Designing a minibinder against a Chloroflexota MurNAc-LAA domain

The site on this MurNAc-LAA domain-containing protein from Chloroflexota posed a problem of mixed chemistry. It consists largely of loops, with aspartates and other polar groups scattered among a few hydrophobic side chains, so a binder had to bury surface while satisfying hydrogen bonds and charges. All structures and outcomes here came from a prediction model, and real binding may differ.

Target sequence: MGIIAGHWQSDSGAICDDGLQEVDVNLQIAQATVELLRAQGYRAELLAEFDPALDGYVAAALVSVHCDSCVADLSGFKVARLTDSAVPETEDRLVDALYQAYEVETGLAPHPNTITNDMRQYHAFRRIAPATPGAIIECGFLGGDRLMLTHQQDRVARGIAEGIIAFLSPE

Starting binder sequence: QKFYAERDGDSFALSDADGNVLMRILDEDLSPSSISDDLTPRENFEYFARKYFANPAMVDKAIRLAEENGLI

A model of the two together, with the target as the first chain:
């Protein structure tokens, strides 16, 4: 399976007033998620934002890890998938598993009302093999959720990894 | 601080003098429906710039560079 570190090897992502860059947070979370998946016996790989491997990518799942802007007065996470998916039932199950596990592990509330069309048309979803289920997670707002995203990354990575494991091993 | 704008394939990149890419925007991100229905390319660009830069002065610089380079 593939885990994209959002903005990694492309740009900084969001830049906060104190110099925190989204890309550093995304990379730390994505690396920790890959490590947790591997520790459970899954084949997982870390991918750059525009990794050449994404062209025709075949995997059990692809999850892109991002954080939202530095606004101080918003809190919550969101998960989106391709609007016109070739595997909508499978992708909905991935999305639902991520929402459920991430909320449990972090205590953050879903924030789906800020999902944008660019998230639903995220470039990686259109590059990967049509049968590969894909999701993007915005782990929280770098301002309002700062402590979770920078100091409790173990909970963040566990929420993502447990959601993926639940998807891969439905029982 | 001096900033540079450069086209990179299907994207536009804003960099600082040290070569750090501070913002990257895809051509598709400027489409009318990228963020919400019926936004102009300028409105879409401003939305993304505000997501990238907490500092309003940096948002204003990004907009000015995009205008100077014909992006918006």
């Amino acid at each position: 399976m593939g885990i994209i570190a959002g903005h990694w090897q492309s740009d900084s992502g969001a830049i906060c007033d104190d110099g925190l860059q989204e890309v550093d947070v995304n990379l730390q979370i994505a690396q920790a998620t890959v490590e947790l998946l591997r520790a459970q016996g899954y084949r997982a790989e870390l991918l750059a934002e525009f990794d050449p491997a994404l062209d025709g990518y075949v995997a059990a799942a692809l999850v892109s890890v991002h954080c939202d802007s530095c606004v101080a007065d918003l809190s919550g996470f969101k998960v989106a998938r391709l609007t016109d998916s070739a595997v909508p039932e499978t992708e909905d199950r991935l999305v639902d598993a991520l929402y459920q596990a991430y909320e449990v592990e972090t205590g953050l509330a879903p924030h789906p009302n800020t999902i944008t069309n660019d998230m639903r048309q995220y470039h990686a979803f259109r590059r990967i093999a049509p049968a590969t289920p894909g999701a993007i997670i915005e782990c929280g707002f770098l301002g309002g959720d700062r402590l979770m995203l920078t100091h409790q990354q173990d909970r963040v990575a566990r929420g993502i990894a447990e959601g993926i494991i639940a998807f891969l091993s439905p029982e | 601080q001096k900033f540079y704008a450069e086209r990179d394939g299907d994207s536009f990149a804003l960099s600082d003098a040290d070569g750090n890419v501070l913002m990257r925007i895809l051509d598709e991100d400027l489409s009318p429906s990228s963020i919400s229905d019926d936004l102009t390319p300028r409105e879409n660009f401003e939305y993304f710039a505000r997501k990238y830069f907490a500092n309003p002065a940096m948002v204003d610089k990004a907009i000015r560079l995009a205008e100077e380079n014909g992006l918006i």

The starting design, 72 residues long, laid its third strand beside the target's Ser10–Ser12 and Phe50. The end of its first helix met target Ile15, and a loop ran past target Thr116–Asp118. Each variant was made from, and compared with, the best design up to that point, called the reference. All substitutions were in the binder.

1. Ser33→Tyr with Ile35→Pro made the binder far less likely to bind, by the model. In the reference loop, Ser33 had a backbone hydrogen bond to target Asn117, and Ile35 lay against target Thr116. The variant could not be placed reliably; perhaps the loop could not accommodate a bulky ring and a rigid proline in this setting.

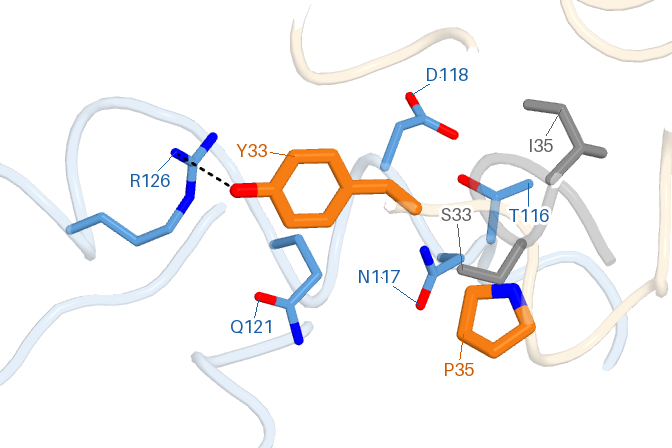
Ser33→Tyr and Ile35→Pro near target Thr116, Asn117 and Arg126, with old side chains gray, new ones orange and target residues blue. Throughout, dashed lines are the polar contacts of just the one model drawn; a bond that most other predictions lack is treated as absent in the text.

2. Computed binding fell sharply with Glu28→Tyr, Ile35→Val and Asn69→His, and the binder's position became uncertain. Tyrosine could not reproduce the salt bridge from loop residue Glu28 to target Arg126, and valine offered target Thr116 less surface. Asn69, in the second helix, had made no lasting contact. The lost charge pair was a plausible cause, though not tested alone.

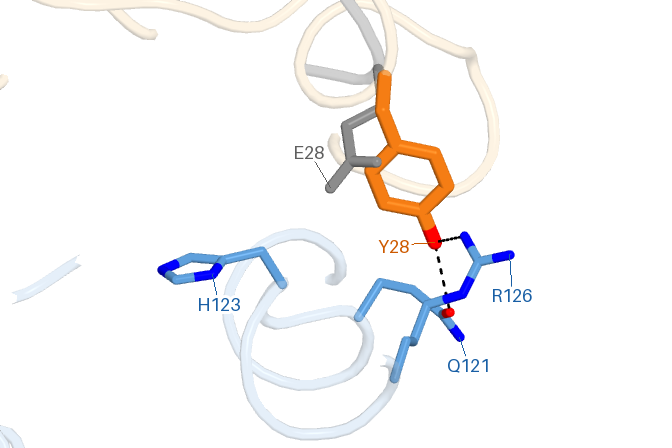
Glu28→Tyr beside target Gln121, His123 and Arg126.

3. Arg24→Ser plus Tyr47→Trp was predicted to be very harmful. From the third strand, Arg24 had hydrogen-bonded to target Ser10, including its backbone, and rested against target Asp11 and Phe50. Serine was probably too short for this role, while tryptophan added bulk where the first helix only grazed target Thr116. No dependable complex emerged.

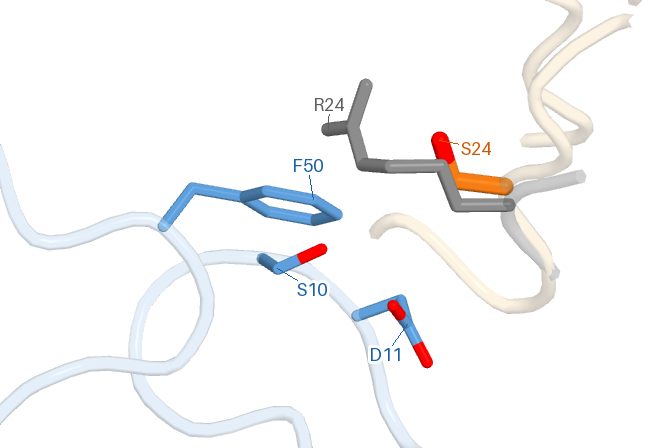
Arg24→Ser overlaid on the reference pose, with target Ser10, Asp11 and Phe50.

4. With Phe53→Trp and Ala54→Met, the modelled interaction got much weaker. In the loop after the first helix, Phe53 had leaned on target Ile15, while Ala54 paired backbones with that residue and touched target Cys16. Larger side chains may have crowded this close approach, but the model settled on no arrangement that could show it.

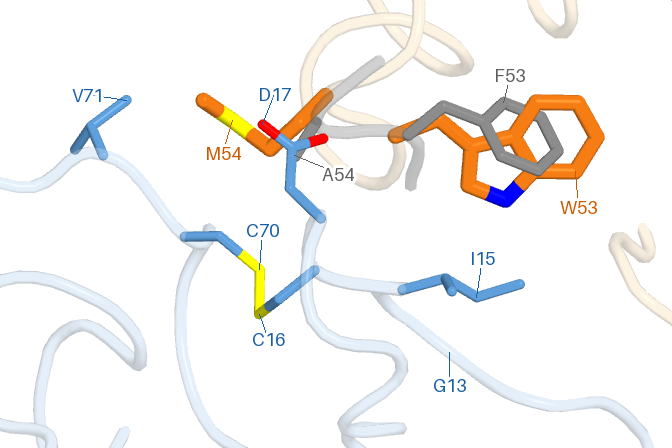
Phe53→Trp and Ala54→Met around target Ile15, Cys16 and Cys70.

5. Arg24→Lys and Leu26→Pro left predicted binding far weaker, with no trustworthy placement. Lysine kept the charge but lacked the flat guanidinium group that lets arginine donate hydrogen bonds in several directions. Proline, which suits strands poorly, replaced a leucine that had nestled against target Phe50 and His123. Either could have been responsible.

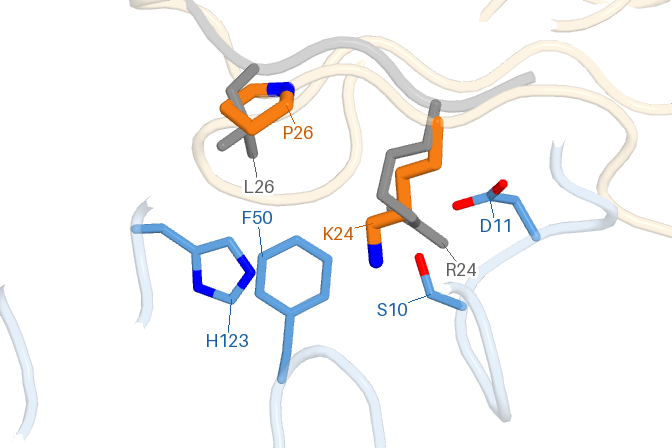
Arg24→Lys and Leu26→Pro overlaid on the reference pose, with target Ser10, Asp11, Phe50 and His123.

6. Computed binding went down with Leu22→Phe, Tyr52→Met and Ala54→Val. Phe22, in the third strand, kept the backbone hydrogen bond to target Ser12 but no longer touched target Ile15. Met52, ending the first helix, stayed against target Gly13 and Ile15 but lost tyrosine's packing and hydrogen bond with target Asp11. Val54 met target Cys70 and Val71, giving up the backbone bond to Ile15 and the contact with Cys16. The new hydrophobic contacts apparently did not repay these losses.

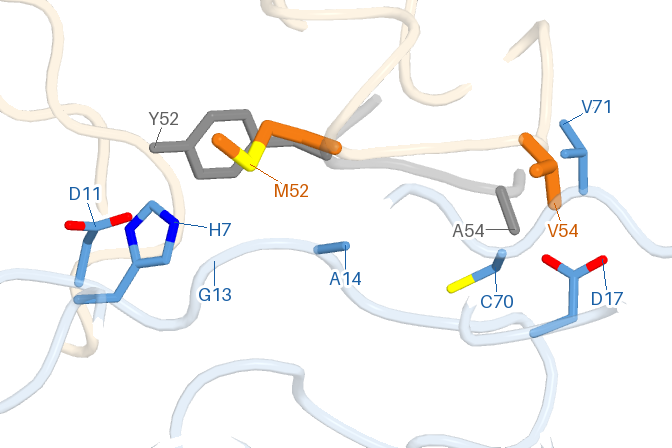
Tyr52→Met and Ala54→Val among target Asp11, Gly13, Cys70 and Val71.

7. Arg24→Glu together with Ser34→Arg was much less likely to bind, by the model, which could not position it with confidence. Glutamate brought a negative charge near target Asp11, probably an unfavorable pairing. Arginine added a long side chain where Ser34 had bonded backbone to backbone with target Asn117 and Asp118.

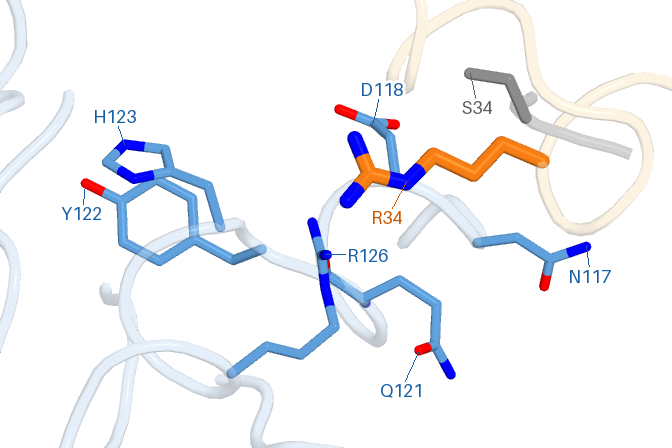
Ser34→Arg overlaid on the reference pose, near target Asn117, Asp118 and Gln121.

8. The modelled interaction weakened greatly after Leu26→His and Asn55→Arg. Histidine is more polar than leucine and may have suited the patch at target Phe50 and His123 less well. Loop residue Asn55 had only brushed target Asp17, and any attraction arginine offered there did not yield a well-defined complex.

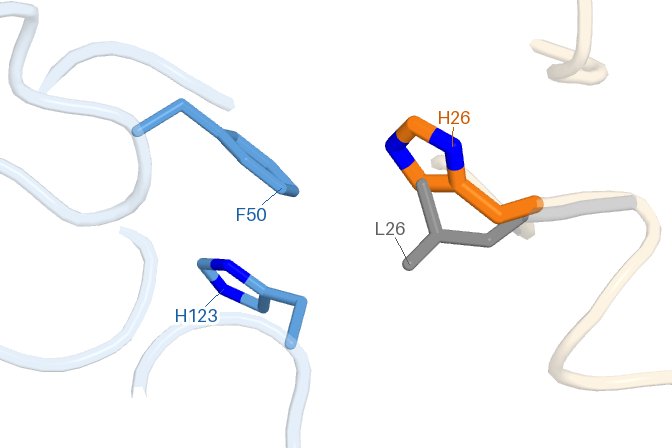
Leu26→His overlaid on the reference pose, with target Phe50 and His123.

9. Ser33→Tyr, Ser34→Gly and Ile35→Pro made the binder far more likely to bind, by the model. Tyr33 traded its backbone bond for packing against target Gln121 and Arg126, whose flat side-chain ends suit an aromatic ring. Gly34 hydrogen-bonded through its backbone to target Asn117, although the bond to Asp118 was gone. Pro35 sat on target Thr116 and added a backbone bond to Asn117. Binder Asp29 also ceased to lie close to the like-charged target Asp118. Only Gly34 distinguished this variant from the first, so it was decisive in this combination, perhaps by allowing backbone angles that serine disfavors. The variant became the reference.

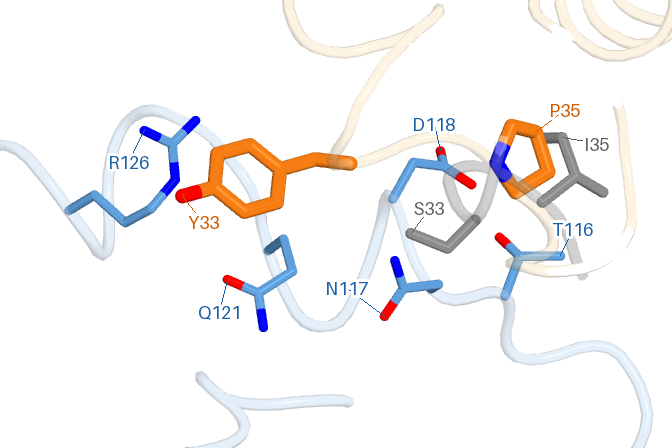
Ser33→Tyr and Ile35→Pro with target Thr116, Asn117, Gln121 and Arg126.

10. Tyr33→Ile with Pro35→Lys sent computed binding steeply down. Ile33 held no persistent contact, and Lys35 merely skimmed target Asn117. The packing on target Gln121, Arg126 and Thr116 was lost, as was proline's backbone bond, suggesting that the glycine needed suitable neighbors.

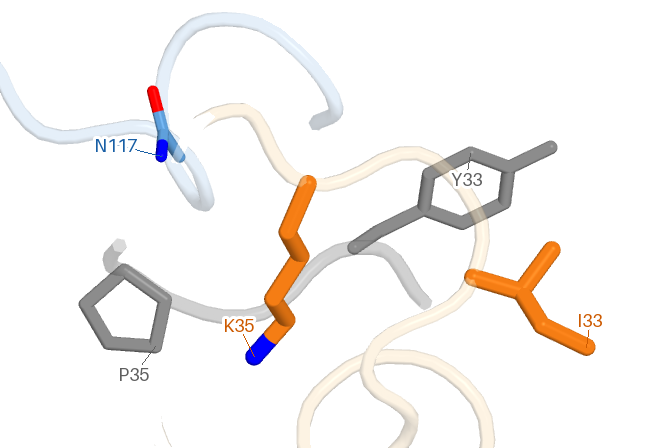
Tyr33→Ile and Pro35→Lys near target Asn117, with the reference binder overlaid on the new pose.

11. Predicted binding was much weaker for Tyr33→Ser plus Ala54→Ser. Ser33 only grazed target Asn117, Asp118 and Gln121. Ser54 hydrogen-bonded to target Asp17 in place of alanine's contacts with Ile15 and Cys16. Elsewhere, binder Asp37 gained a hydrogen bond to target Asn117, and binder Tyr52 stopped packing on target Asp11. The added polar bonds seemingly could not replace the lost packing and backbone pairing.

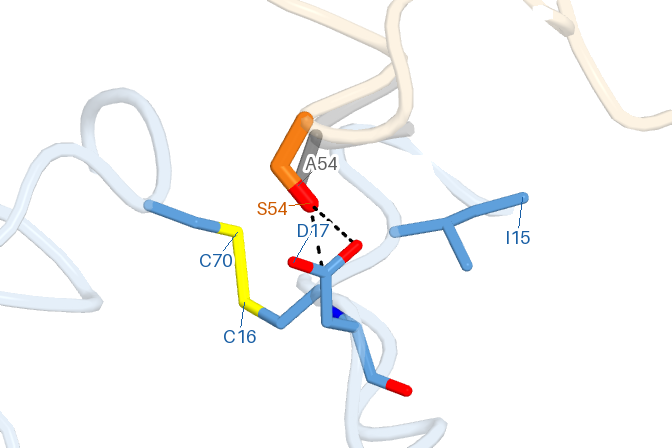
Ala54→Ser beside target Ile15, Cys16 and Asp17.

12. Asn20→Lys and Asp29→Tyr, both in loops, were predicted to be helpful. Lys20 reached target Gln21 with a hydrogen bond, where asparagine had no regular partner. Asp29 had scarcely met target Asp118, whereas Tyr29 lay against Asp118 and His123 and hydrogen-bonded to the latter's backbone. A neutral ring probably suited this acidic neighborhood better, though the two substitutions were not separated. A backbone bond to target Ser12 also shifted from binder Leu22 to Val21. This variant was carried forward as the reference.

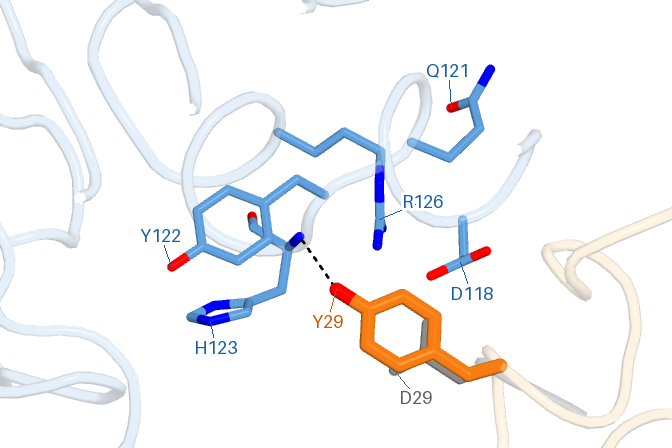
Asp29→Tyr among target Asp118, Tyr122 and His123.

13. Met23→Leu with Phe53→Leu made the modelled interaction far weaker and left the binding arrangement unresolved. Met23, in the third strand, had been at the fringe of target Asp11, and Phe53 had covered target Ile15. Leucine may have covered it less well, or either change may have disturbed the binder's own packing.

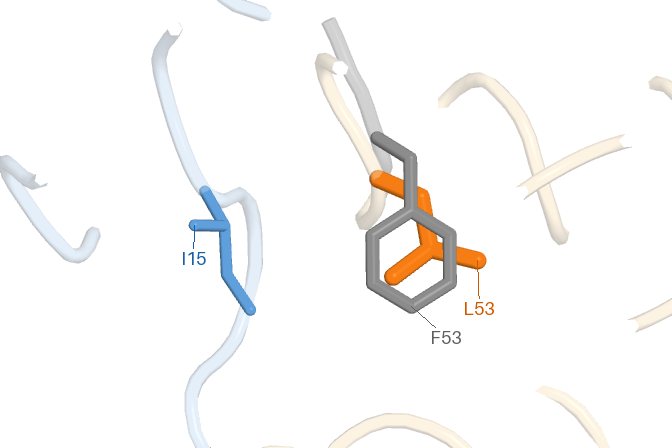
Phe53→Leu overlaid on the reference pose, with target Ile15.

14. Asp37→Glu and Arg64→Ala were predicted to be harmless, without a clear gain. Loop position 37 lost only a glancing contact with target Asn117, and position 64, in the second helix, engaged the target in neither form. The reference was kept.

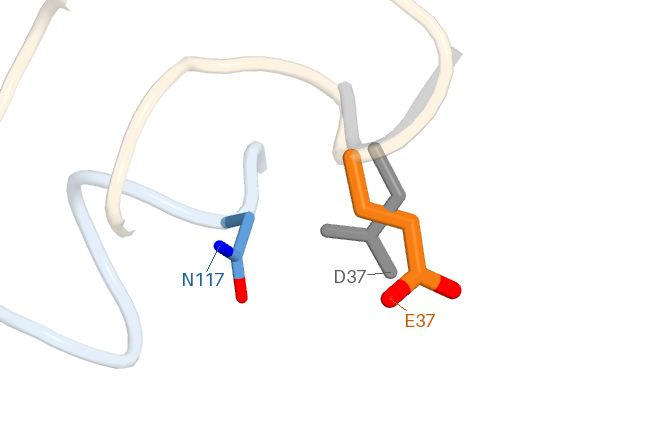
Asp37→Glu near target Asn117.

15. Computed binding stayed about the same with Ser36→Ala, Asp37→Glu and Phe45→Tyr. None of the new residues, in the loop or the first helix, held a contact with the target, and the old ones had offered only Asp37's light touch on target Asn117. The reference again stood.

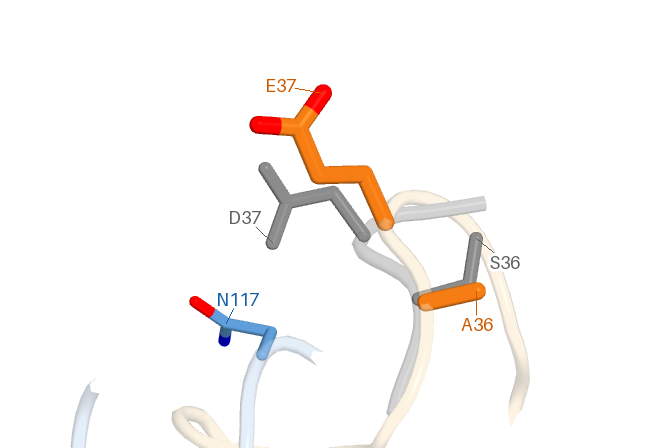
Ser36→Ala and Asp37→Glu near target Asn117.

The best design overall was variant 12, carrying Asn20→Lys, Asp29→Tyr, Ser33→Tyr, Ser34→Gly and Ile35→Pro. Its interface was modelled with confidence, and its predicted binding was far stronger than that of the start.

Final binder sequence: QKFYAERDGDSFALSDADGKVLMRILDEYLSPYGPSDDLTPRENFEYFARKYFANPAMVDKAIRLAEENGLI

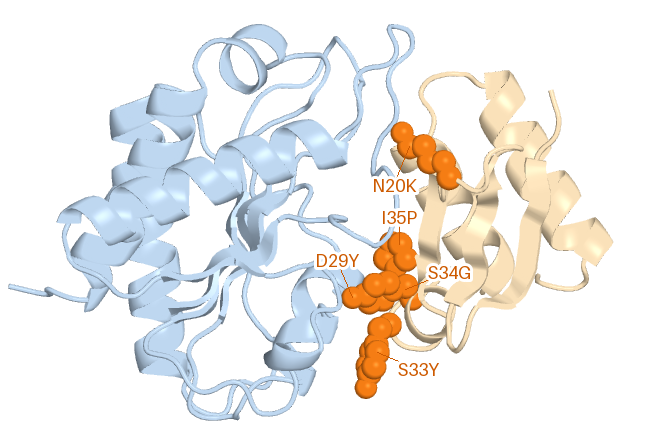
The final complex, with the target pale blue, the binder pale orange and side chains that differ from the start as orange spheres.

For this target, the predictions favored a binder loop with aromatic Tyr33 against target Gln121 and Arg126, flexible Gly34 at Asn117, and Pro35 on Thr116, installed together. They also favored the pairing of a neutral ring at binder position 29, beside target Asp118 and His123, with a lysine at 20 long enough to reach target Gln21.

The best-rated designs retained the binder's Arg24 for hydrogen bonds to target Ser10, hydrophobic Leu26 at target Phe50, and acidic Glu28 opposite target Arg126. Binder Tyr52 supplied a ring and hydroxyl near target Asp11, Leu22 and Phe53 covered target Ile15, and small Ala54 paired with its backbone. Replacing these residues, or removing the ring at 33, went with weaker predicted binding and appeared best avoided, although each was changed only alongside others. Binder positions 36, 37, 45 and 64 tolerated the substitutions tried.